Client: A phenylalanine stands out as the only aromatic residue at this site on my target, a DED domain-containing protein from Didymodactylos carnosus. My starting design is an 88-residue minibinder.

Target: MANINFKLRALLLDIENQLSDSNITDLCFLLGDDVPRRVLDACKKDQSMREVWETLFSCRKITPDNVTYLIERFEQINRMDLAARLRQFCHIPFSSTVSTVPTRTPSSPARATTTNELFYQRNPPNSS

Starting binder: MMMMMMQRMQRMQERIENLEIIREMQQMMQQFMQQMQQDEQELRRMQQQGGGSGSRAERQKILRRTKRQRRLFQQFLRLFMRFLMQIL

Predicted structure:
Amino acid sequence: MANINFKLRALLLDIENQLSDSNITDLCFLLGDDVPRRVLDACKKDQSMREVWETLFSCRKITPDNVTYLIERFEQINRMDLAARLRQFCHIPFSSTVSTVPTRTPSSPARATTTNELFYQRNPPNSS
Amino acid sequence: MMMMMMQRMQRMQERIENLEIIREMQQMMQQFMQQMQQDEQELRRMQQQGGGSGSRAERQKILRRTKRQRRLFQQFLRLFMRFLMQIL
Repeated sequence: MANINFKLRALLLDIENQLSDSNITDLCFLLGDDVPRRVLDACKKDQSMREVWETLFSCRKITPDNVTYLIERFEQINRMDLAARLRQFCHIPFSSTVSTVPTRTPSSPARATTTNELFYQRNPPNSS
Repeated sequence: MMMMMMQRMQRMQERIENLEIIREMQQMMQQFMQQMQQDEQELRRMQQQGGGSGSRAERQKILRRTKRQRRLFQQFLRLFMRFLMQIL
């Protein structure tokens, strides 16, 4: 429907508002195969993702039905929070991300498992 | 008769979706405004501290973020207005 396209565009504006300068630079590096270089250069110079989003819409890398392309890029730059928001928008079926916690906590704390959360080898610089 | 009921249900579903979009955009608007207020307070705090060498870089970072937030907020308002005009 036409209104779902407005929902996706509004979400992208809100996501862009939460991107750091380094997030934008890292995204531009990851998008190099699919977005023309002049668009990526303008994005980094202006700190605006607007033309990047429109390019991705035009080449159908993102649609209201499928934002998996963006989800993967946000995960690659360690913005799992933004990837989760995109998943909620598209209702994309997804197995639990790194959930190895088969937890049945009626009232006691859920510590029956020690997850291999050491998957995060990214240094935690500054929470964004 | 059945077709008329399905069309009525489809119109109701579209209205519900439009209301959801309005609510989401209103929440985003509040977040934009809250973030801009926080940045303004932080800049005011830094002015009271006198502006040492370490705080100059942090002040420039906040100023850049505020400029970008204003631009995004204007784009958000244009998108929201276009959506409202379309559902009228």

How do they meet?

Consultant: That phenylalanine is the target's F6, which meets the binder's second helix at L79, F83 and Q86. The same helix continues past the target's L13, E16 and N17 to its loops at L19 and Q47. The binder's first helix runs alongside, touching the target from N3 to N17. All structures and outcomes here are computed, with the interface judged in models and nothing measured.

Client: Should I prioritize the binder change E14D?

Consultant: No particular reason; predicted binding is about the same. E14, in the first helix, only grazes the target's N3, and the shorter aspartate makes no lasting contact. The starting design remains the running best.

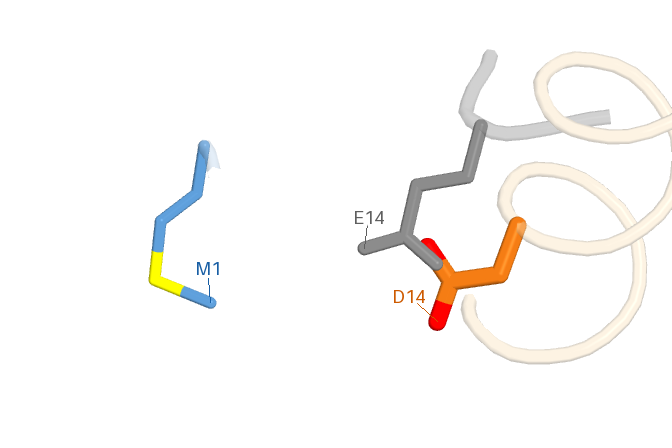
E14D near the target's M1, with the old side chain gray, the new one orange and target residues blue. Dashes in these pictures mark polar contacts in a single prediction; the discussion ignores those that don't recur across predictions.

Client: Does binding survive E14P/F32L/Q69M/L72Y intact?

Consultant: No, it is predicted to weaken sharply, and the mutant cannot be placed reliably. Originally, the binder's F32 and L72 rest against the target's N17, with L72 also touching E16. Proline may disrupt the first helix, or tyrosine may crowd the interface, but the effects cannot be separated.

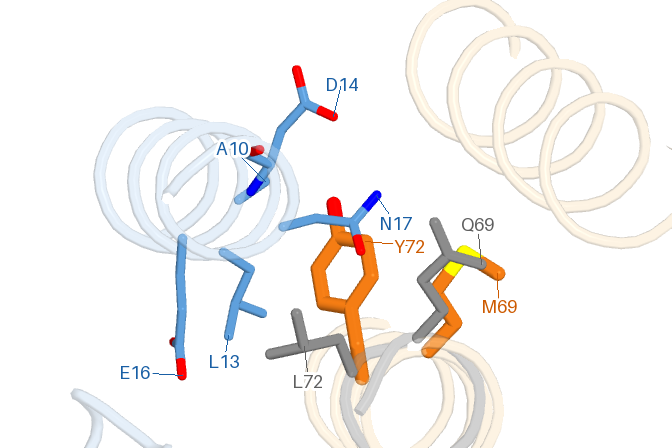
L72Y and Q69M with the target's A10, L13, D14, E16 and N17.

Client: Is E14L bad news for binding?

Consultant: Neither good nor bad, in the prediction. Leucine, like aspartate, finds no steady partner on the target, so this position seems peripheral.

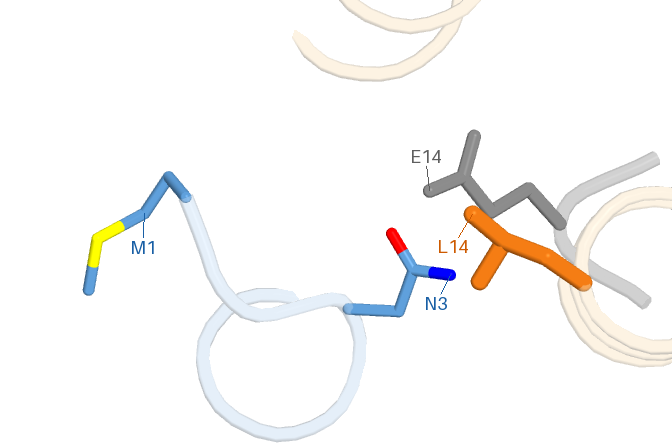
E14L beside the target's M1 and N3.

Client: Should I prioritize F32Y/R68Y/F76W/L79I?

Consultant: No; predicted binding falls steeply, with no dependable pose. The binder's R68 normally hydrogen-bonds to the target's backbone at E16, L19 and Q47, which tyrosine is unlikely to reproduce. The mutant also alters the binder's F76, against the target's L13, and L79, against F6, R9 and A10, so the blame is uncertain.

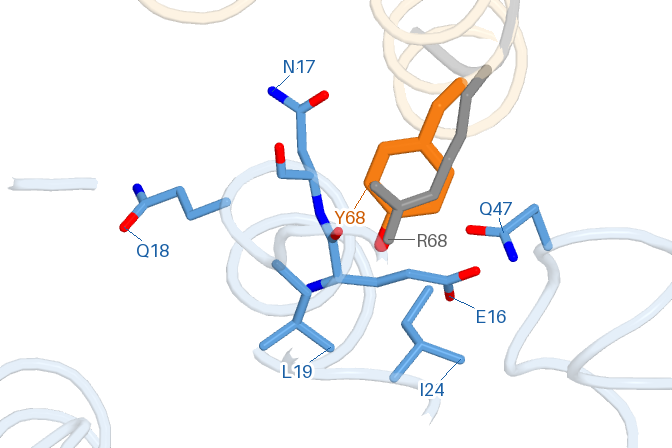
R68Y laid onto the earlier design's pose, with the target's E16, N17, Q18, L19, I24 and Q47.

Client: Does binding survive F32Y/R68M/Q75L/R82I?

Consultant: No, it is expected to be far weaker, and again no convincing complex emerges. Methionine lacks the hydrogen-bond donors that the binder's R68 offers the target's backbone. That is a plausible cause, though the accompanying changes face the target's N17, L13 and F6.

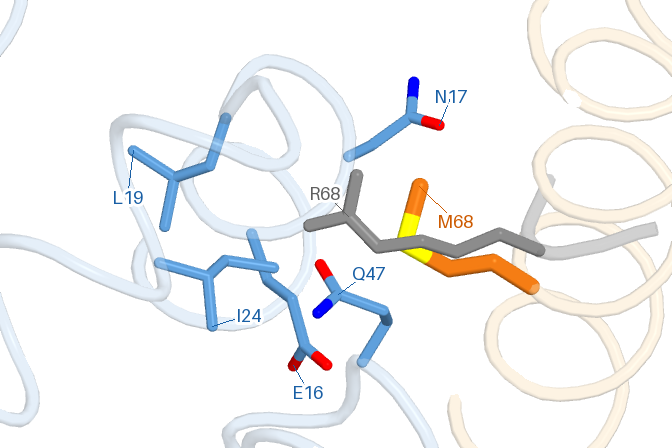
R68M with the target's E16, N17, L19, I24 and Q47.

Client: Is F76L bad news?

Consultant: No, it's good news: predicted binding improves. The binder's F76 touches the target's L13, whereas leucine touches both L13 and A10. A smaller, branched side chain probably fits this nonpolar patch better, even though the binder's R68 loses its bond to the target's E16. F76L is carried forward as the running best.

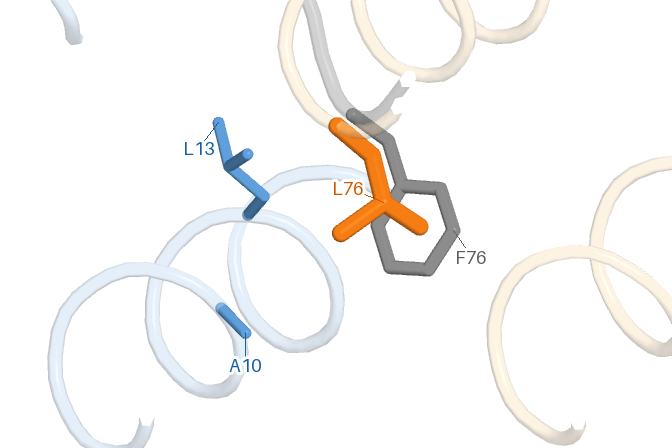
F76L beside the target's A10 and L13.

Client: Should I prioritize E24R/Q69V/L72M/R78H?

Consultant: No; predicted binding falls. In the first helix, E24R trades a salt bridge to the target's K7 for a like charge near its R85. The binder's M72 keeps leucine's contacts with the target's E16 and N17, but L76 loses touch with A10. The charge reversal is a reasonable suspect, though it is not isolated.

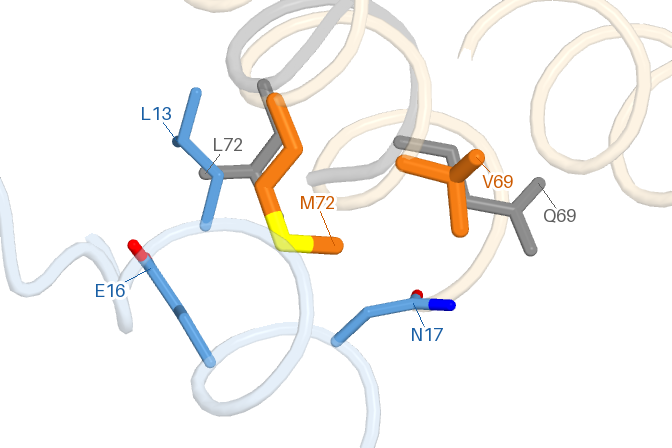
L72M and Q69V with the target's L13, E16 and N17, the old binder laid onto the new pose.

Client: Does binding survive Q27R?

Consultant: Yes, it is predicted to stay about intact. Neither side chain at this first-helix position engages the target. The salt bridge from the binder's E24 to the target's K7 disappears at little apparent cost, suggesting it is dispensable.

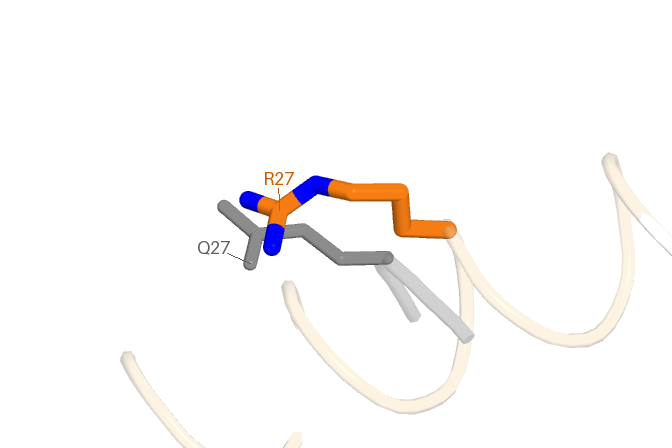
Q27R, with no target residue close enough to draw.

Client: Is Q30R bad news?

Consultant: Neither good nor bad; computed binding hardly moves. This first-helix position has no stable target contact before or after. The binder's R68 regains its bond to the target's E16 backbone, but the running best stands.

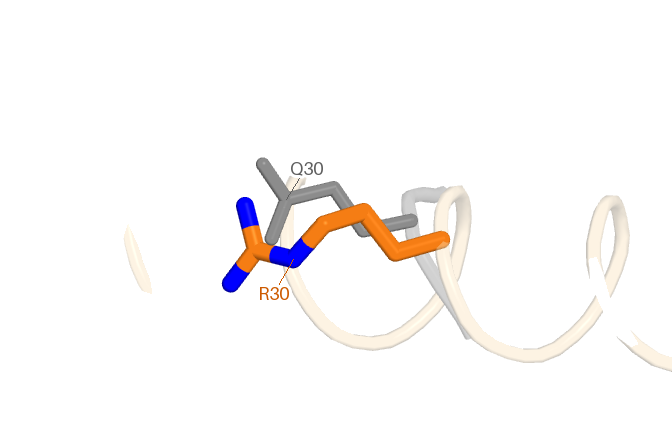
Q30R, with no target residue near enough to show.

Client: Should I prioritize Q69R?

Consultant: Yes; predicted binding rises. In the second helix, Q69 merely brushes the target's N17, while arginine lies against it and forms a hydrogen bond. Its longer reach probably explains the gain. The binder's R68 also picks up contact with the target's I24. Q69R joins F76L in the running best.

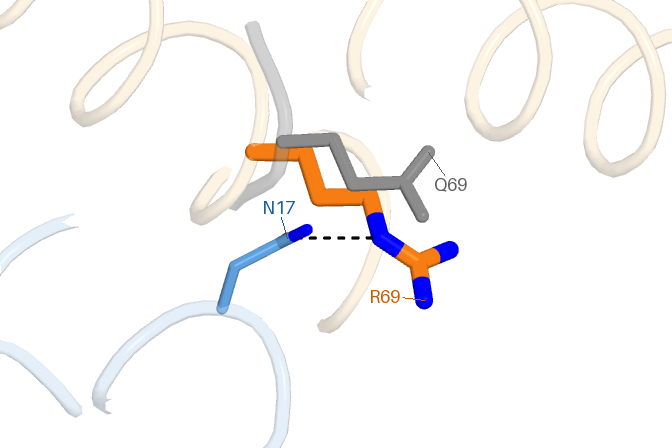
Q69R beside the target's N17.

Client: Does binding survive M28Y/R68Y/R71N/L72H?

Consultant: No, it is predicted to weaken drastically, leaving no trustworthy pose. In the running best, the binder's R68 bonds to the target's L19 backbone and forms a salt bridge with D21, while R71 bonds to the D46 and Q47 backbone. Both arginines go, and rings replace the binder's M28 and L72, so several causes are possible.

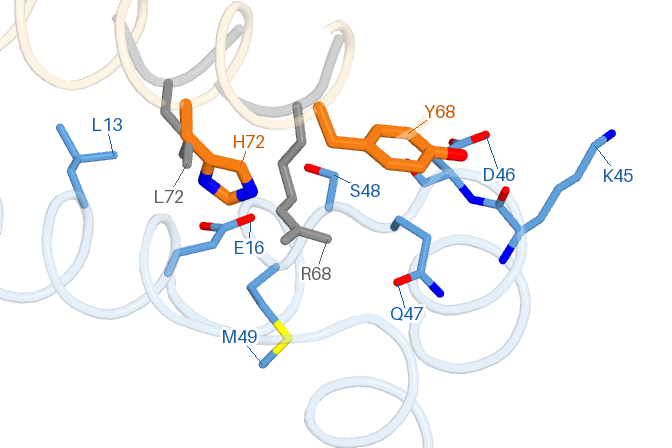
R68Y and L72H laid onto the earlier design's pose, with the target's L13, E16 and K45 through M49.

Client: Is Q35N bad news?

Consultant: Yes, predicted binding drops. From the first helix, Q35 hydrogen-bonds to the target's N17. Asparagine offers the same amide on a side chain one carbon shorter and hardly reaches it, so length seems to matter.

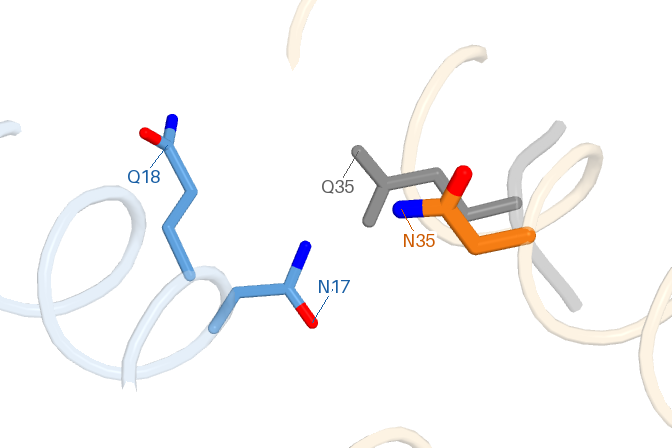
Q35N beside the target's N17 and Q18.

Client: Should I prioritize L72F?

Consultant: No; predicted binding falls steeply, and this change alone leaves the binder without a reliable placement. Its L72 sits against the target's E16 and N17. Since methionine preserves those contacts, I infer that the space accepts a flexible or branched chain but not a rigid ring. That could also contribute to the poor results of the mutants carrying L72Y and L72H.

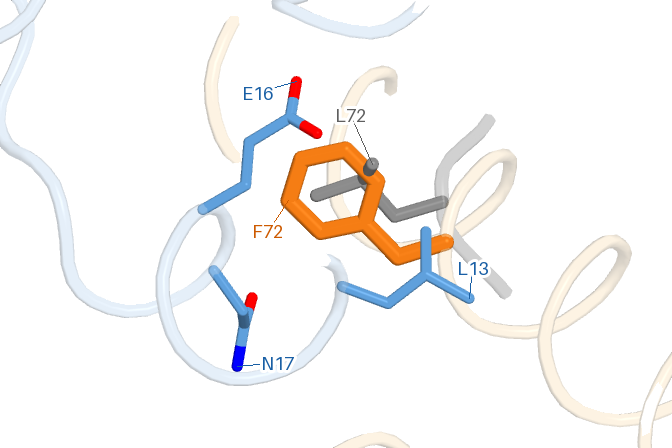
L72F with the target's L13, E16 and N17.

Client: Does binding survive Q30R, now that Q69R is in place?

Consultant: Yes, the prediction is about level. The pose shifts, but the binder's position 30 still has no lasting target contact. The change is not kept here.

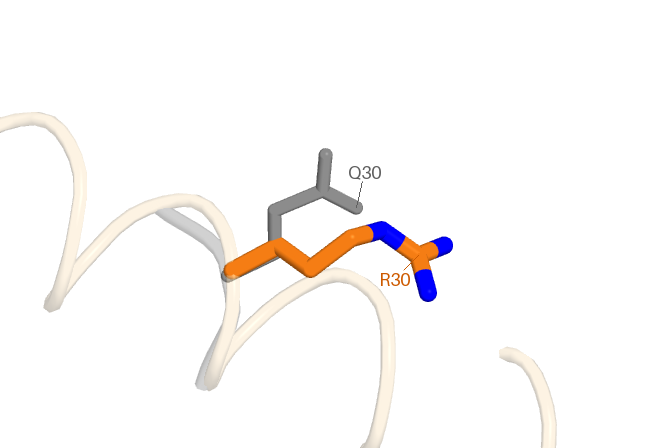
Q30R with the old binder laid onto the new pose and no target residue close enough to draw.

Client: Is Q35F/R68K/F83Y/Q86M bad news?

Consultant: Yes, binding is expected to weaken. The binder's F35 cannot make glutamine's hydrogen bond to the target's N17, and R69 loses its close fit there. Lysine at 68 bonds to the target's E16 and L19 backbone but gives up D21 and I24. The binder's Y83 and M86 both touch the target's F6, although M86 lacks glutamine's bond to N3. These lost polar contacts may together explain the decline.

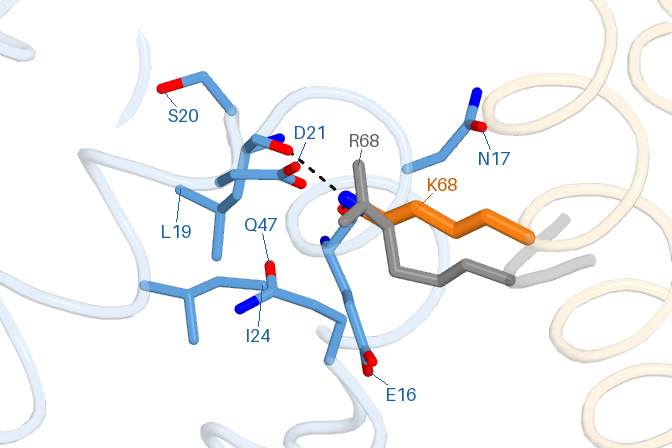
R68K with the target's E16, N17, L19, S20, D21, I24 and Q47.

Client: Should I prioritize R64K/R68L/R69Q/R71S?

Consultant: No; predicted binding falls a long way, and the pose moves. The binder's positions 64 and 68 lose their salt bridges to the target's D21, positions 68 and 71 lose their bonds to its backbone, and Q69 only skims its N17. The second helix's arginines appear to matter as a group.

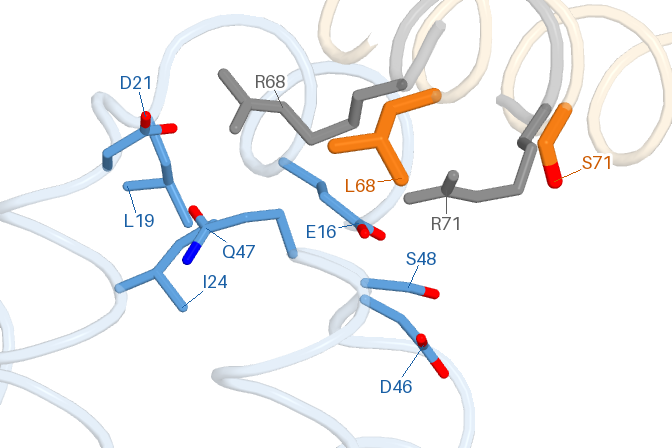
R68L and R71S with the target's E16, L19, D21, I24, D46, Q47 and S48.

Client: Does binding survive L76Y intact?

Consultant: No, it weakens in the prediction. Tyrosine still touches the target's A10 and L13, but the binder's M28 loses the target's A10 and F32 loses D14. The ring may nudge the first helix away, which fits leucine also outperforming phenylalanine here.

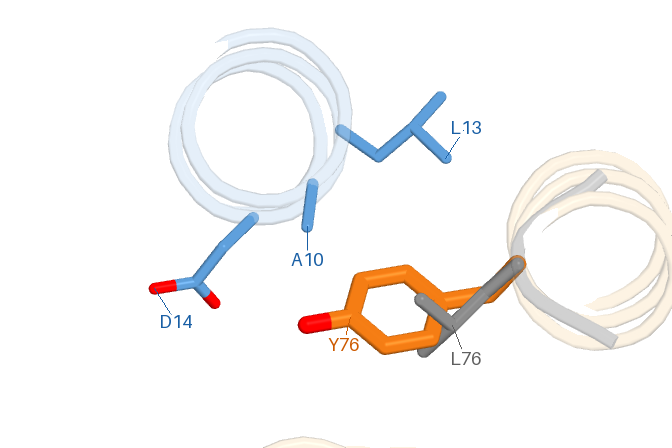
L76Y beside the target's A10, L13 and D14.

Client: Is R68Y/R69S/L76M/F83V bad news?

Consultant: Yes, predicted binding is far worse, with no credible pose. The mutant removes the arginines that engage the target's L19, D21 and N17, and alters the side chains covering its L13 and F6. No single change can be blamed.

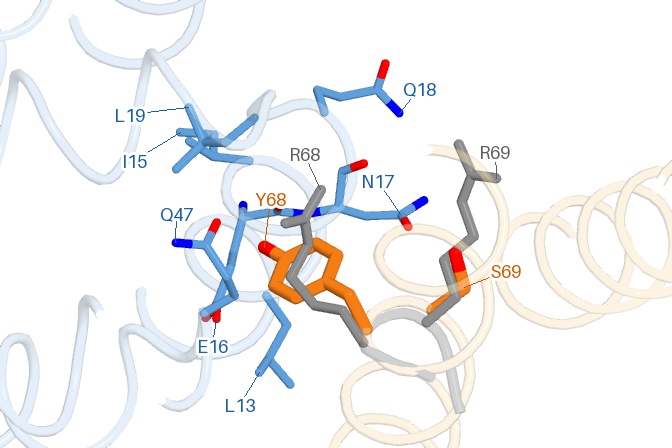
R68Y and R69S laid onto the earlier design's pose, with the target's L13, I15 through L19, and Q47.

Client: Should I prioritize Q30R/Q31N/F32M/Q75R?

Consultant: Yes; predicted binding rises, and all these changes enter the running best. The binder's R75 keeps glutamine's contact with the target's L13, adds a hydrogen bond to S48 and lies against R50, despite their like charges. The binder's M32 retains the target's N17 but loses D14, and R68 trades D21 and I24 for the E16 backbone. Positions 30 and 31 stay clear of the target. Q75R is a plausible contributor, but no mutant isolates it.

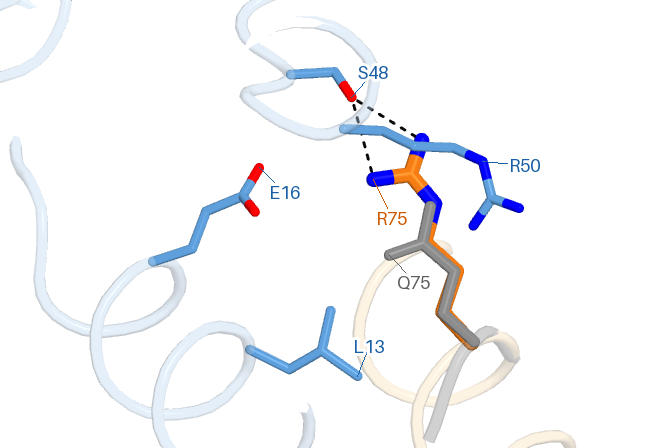
Q75R with the target's L13, E16, S48 and R50.

Client: Which design is best overall?

Consultant: That one, carrying Q30R/Q31N/F32M/Q69R/Q75R/F76L. It is predicted to bind far better than the start, and its modelled interface is confident.

Final binder: MMMMMMQRMQRMQERIENLEIIREMQQMMRNMMQQMQQDEQELRRMQQQGGGSGSRAERQKILRRTKRRRRLFQRLLRLFMRFLMQIL

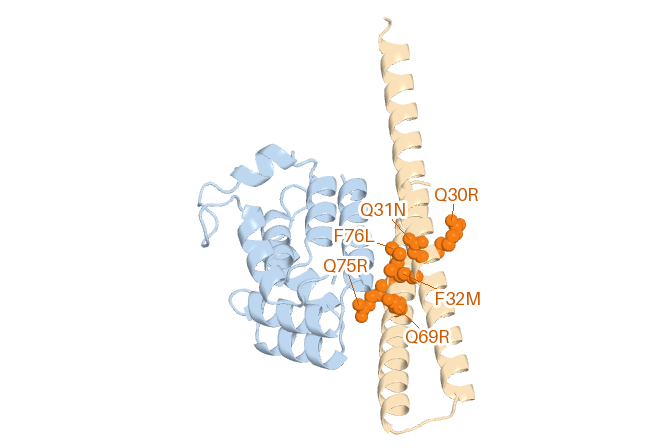
The whole final complex, with the target pale blue, the binder pale orange and side chains that differ from the start as orange spheres.

Client: What does this target want from a binder?

Consultant: The predictions favor nonpolar cover for the target's F6, A10 and L13, supplied by the binder's M25, M28, L76, L79 and F83, though only position 76 among these is varied alone. They favor long polar side chains around the target's N17, namely the binder's Q35 and R69, with L72 fitting beside them. They also favor keeping the binder's R68 and R71 to bond with the target's loop backbone, and R75 to reach S48, although that evidence comes from combined changes.

The binder's positions 14, 27 and 30 appear to offer little. What the predictions disfavor is an aromatic ring at 72 or 76, a shorter amide at 35, and stripping arginines from the second helix.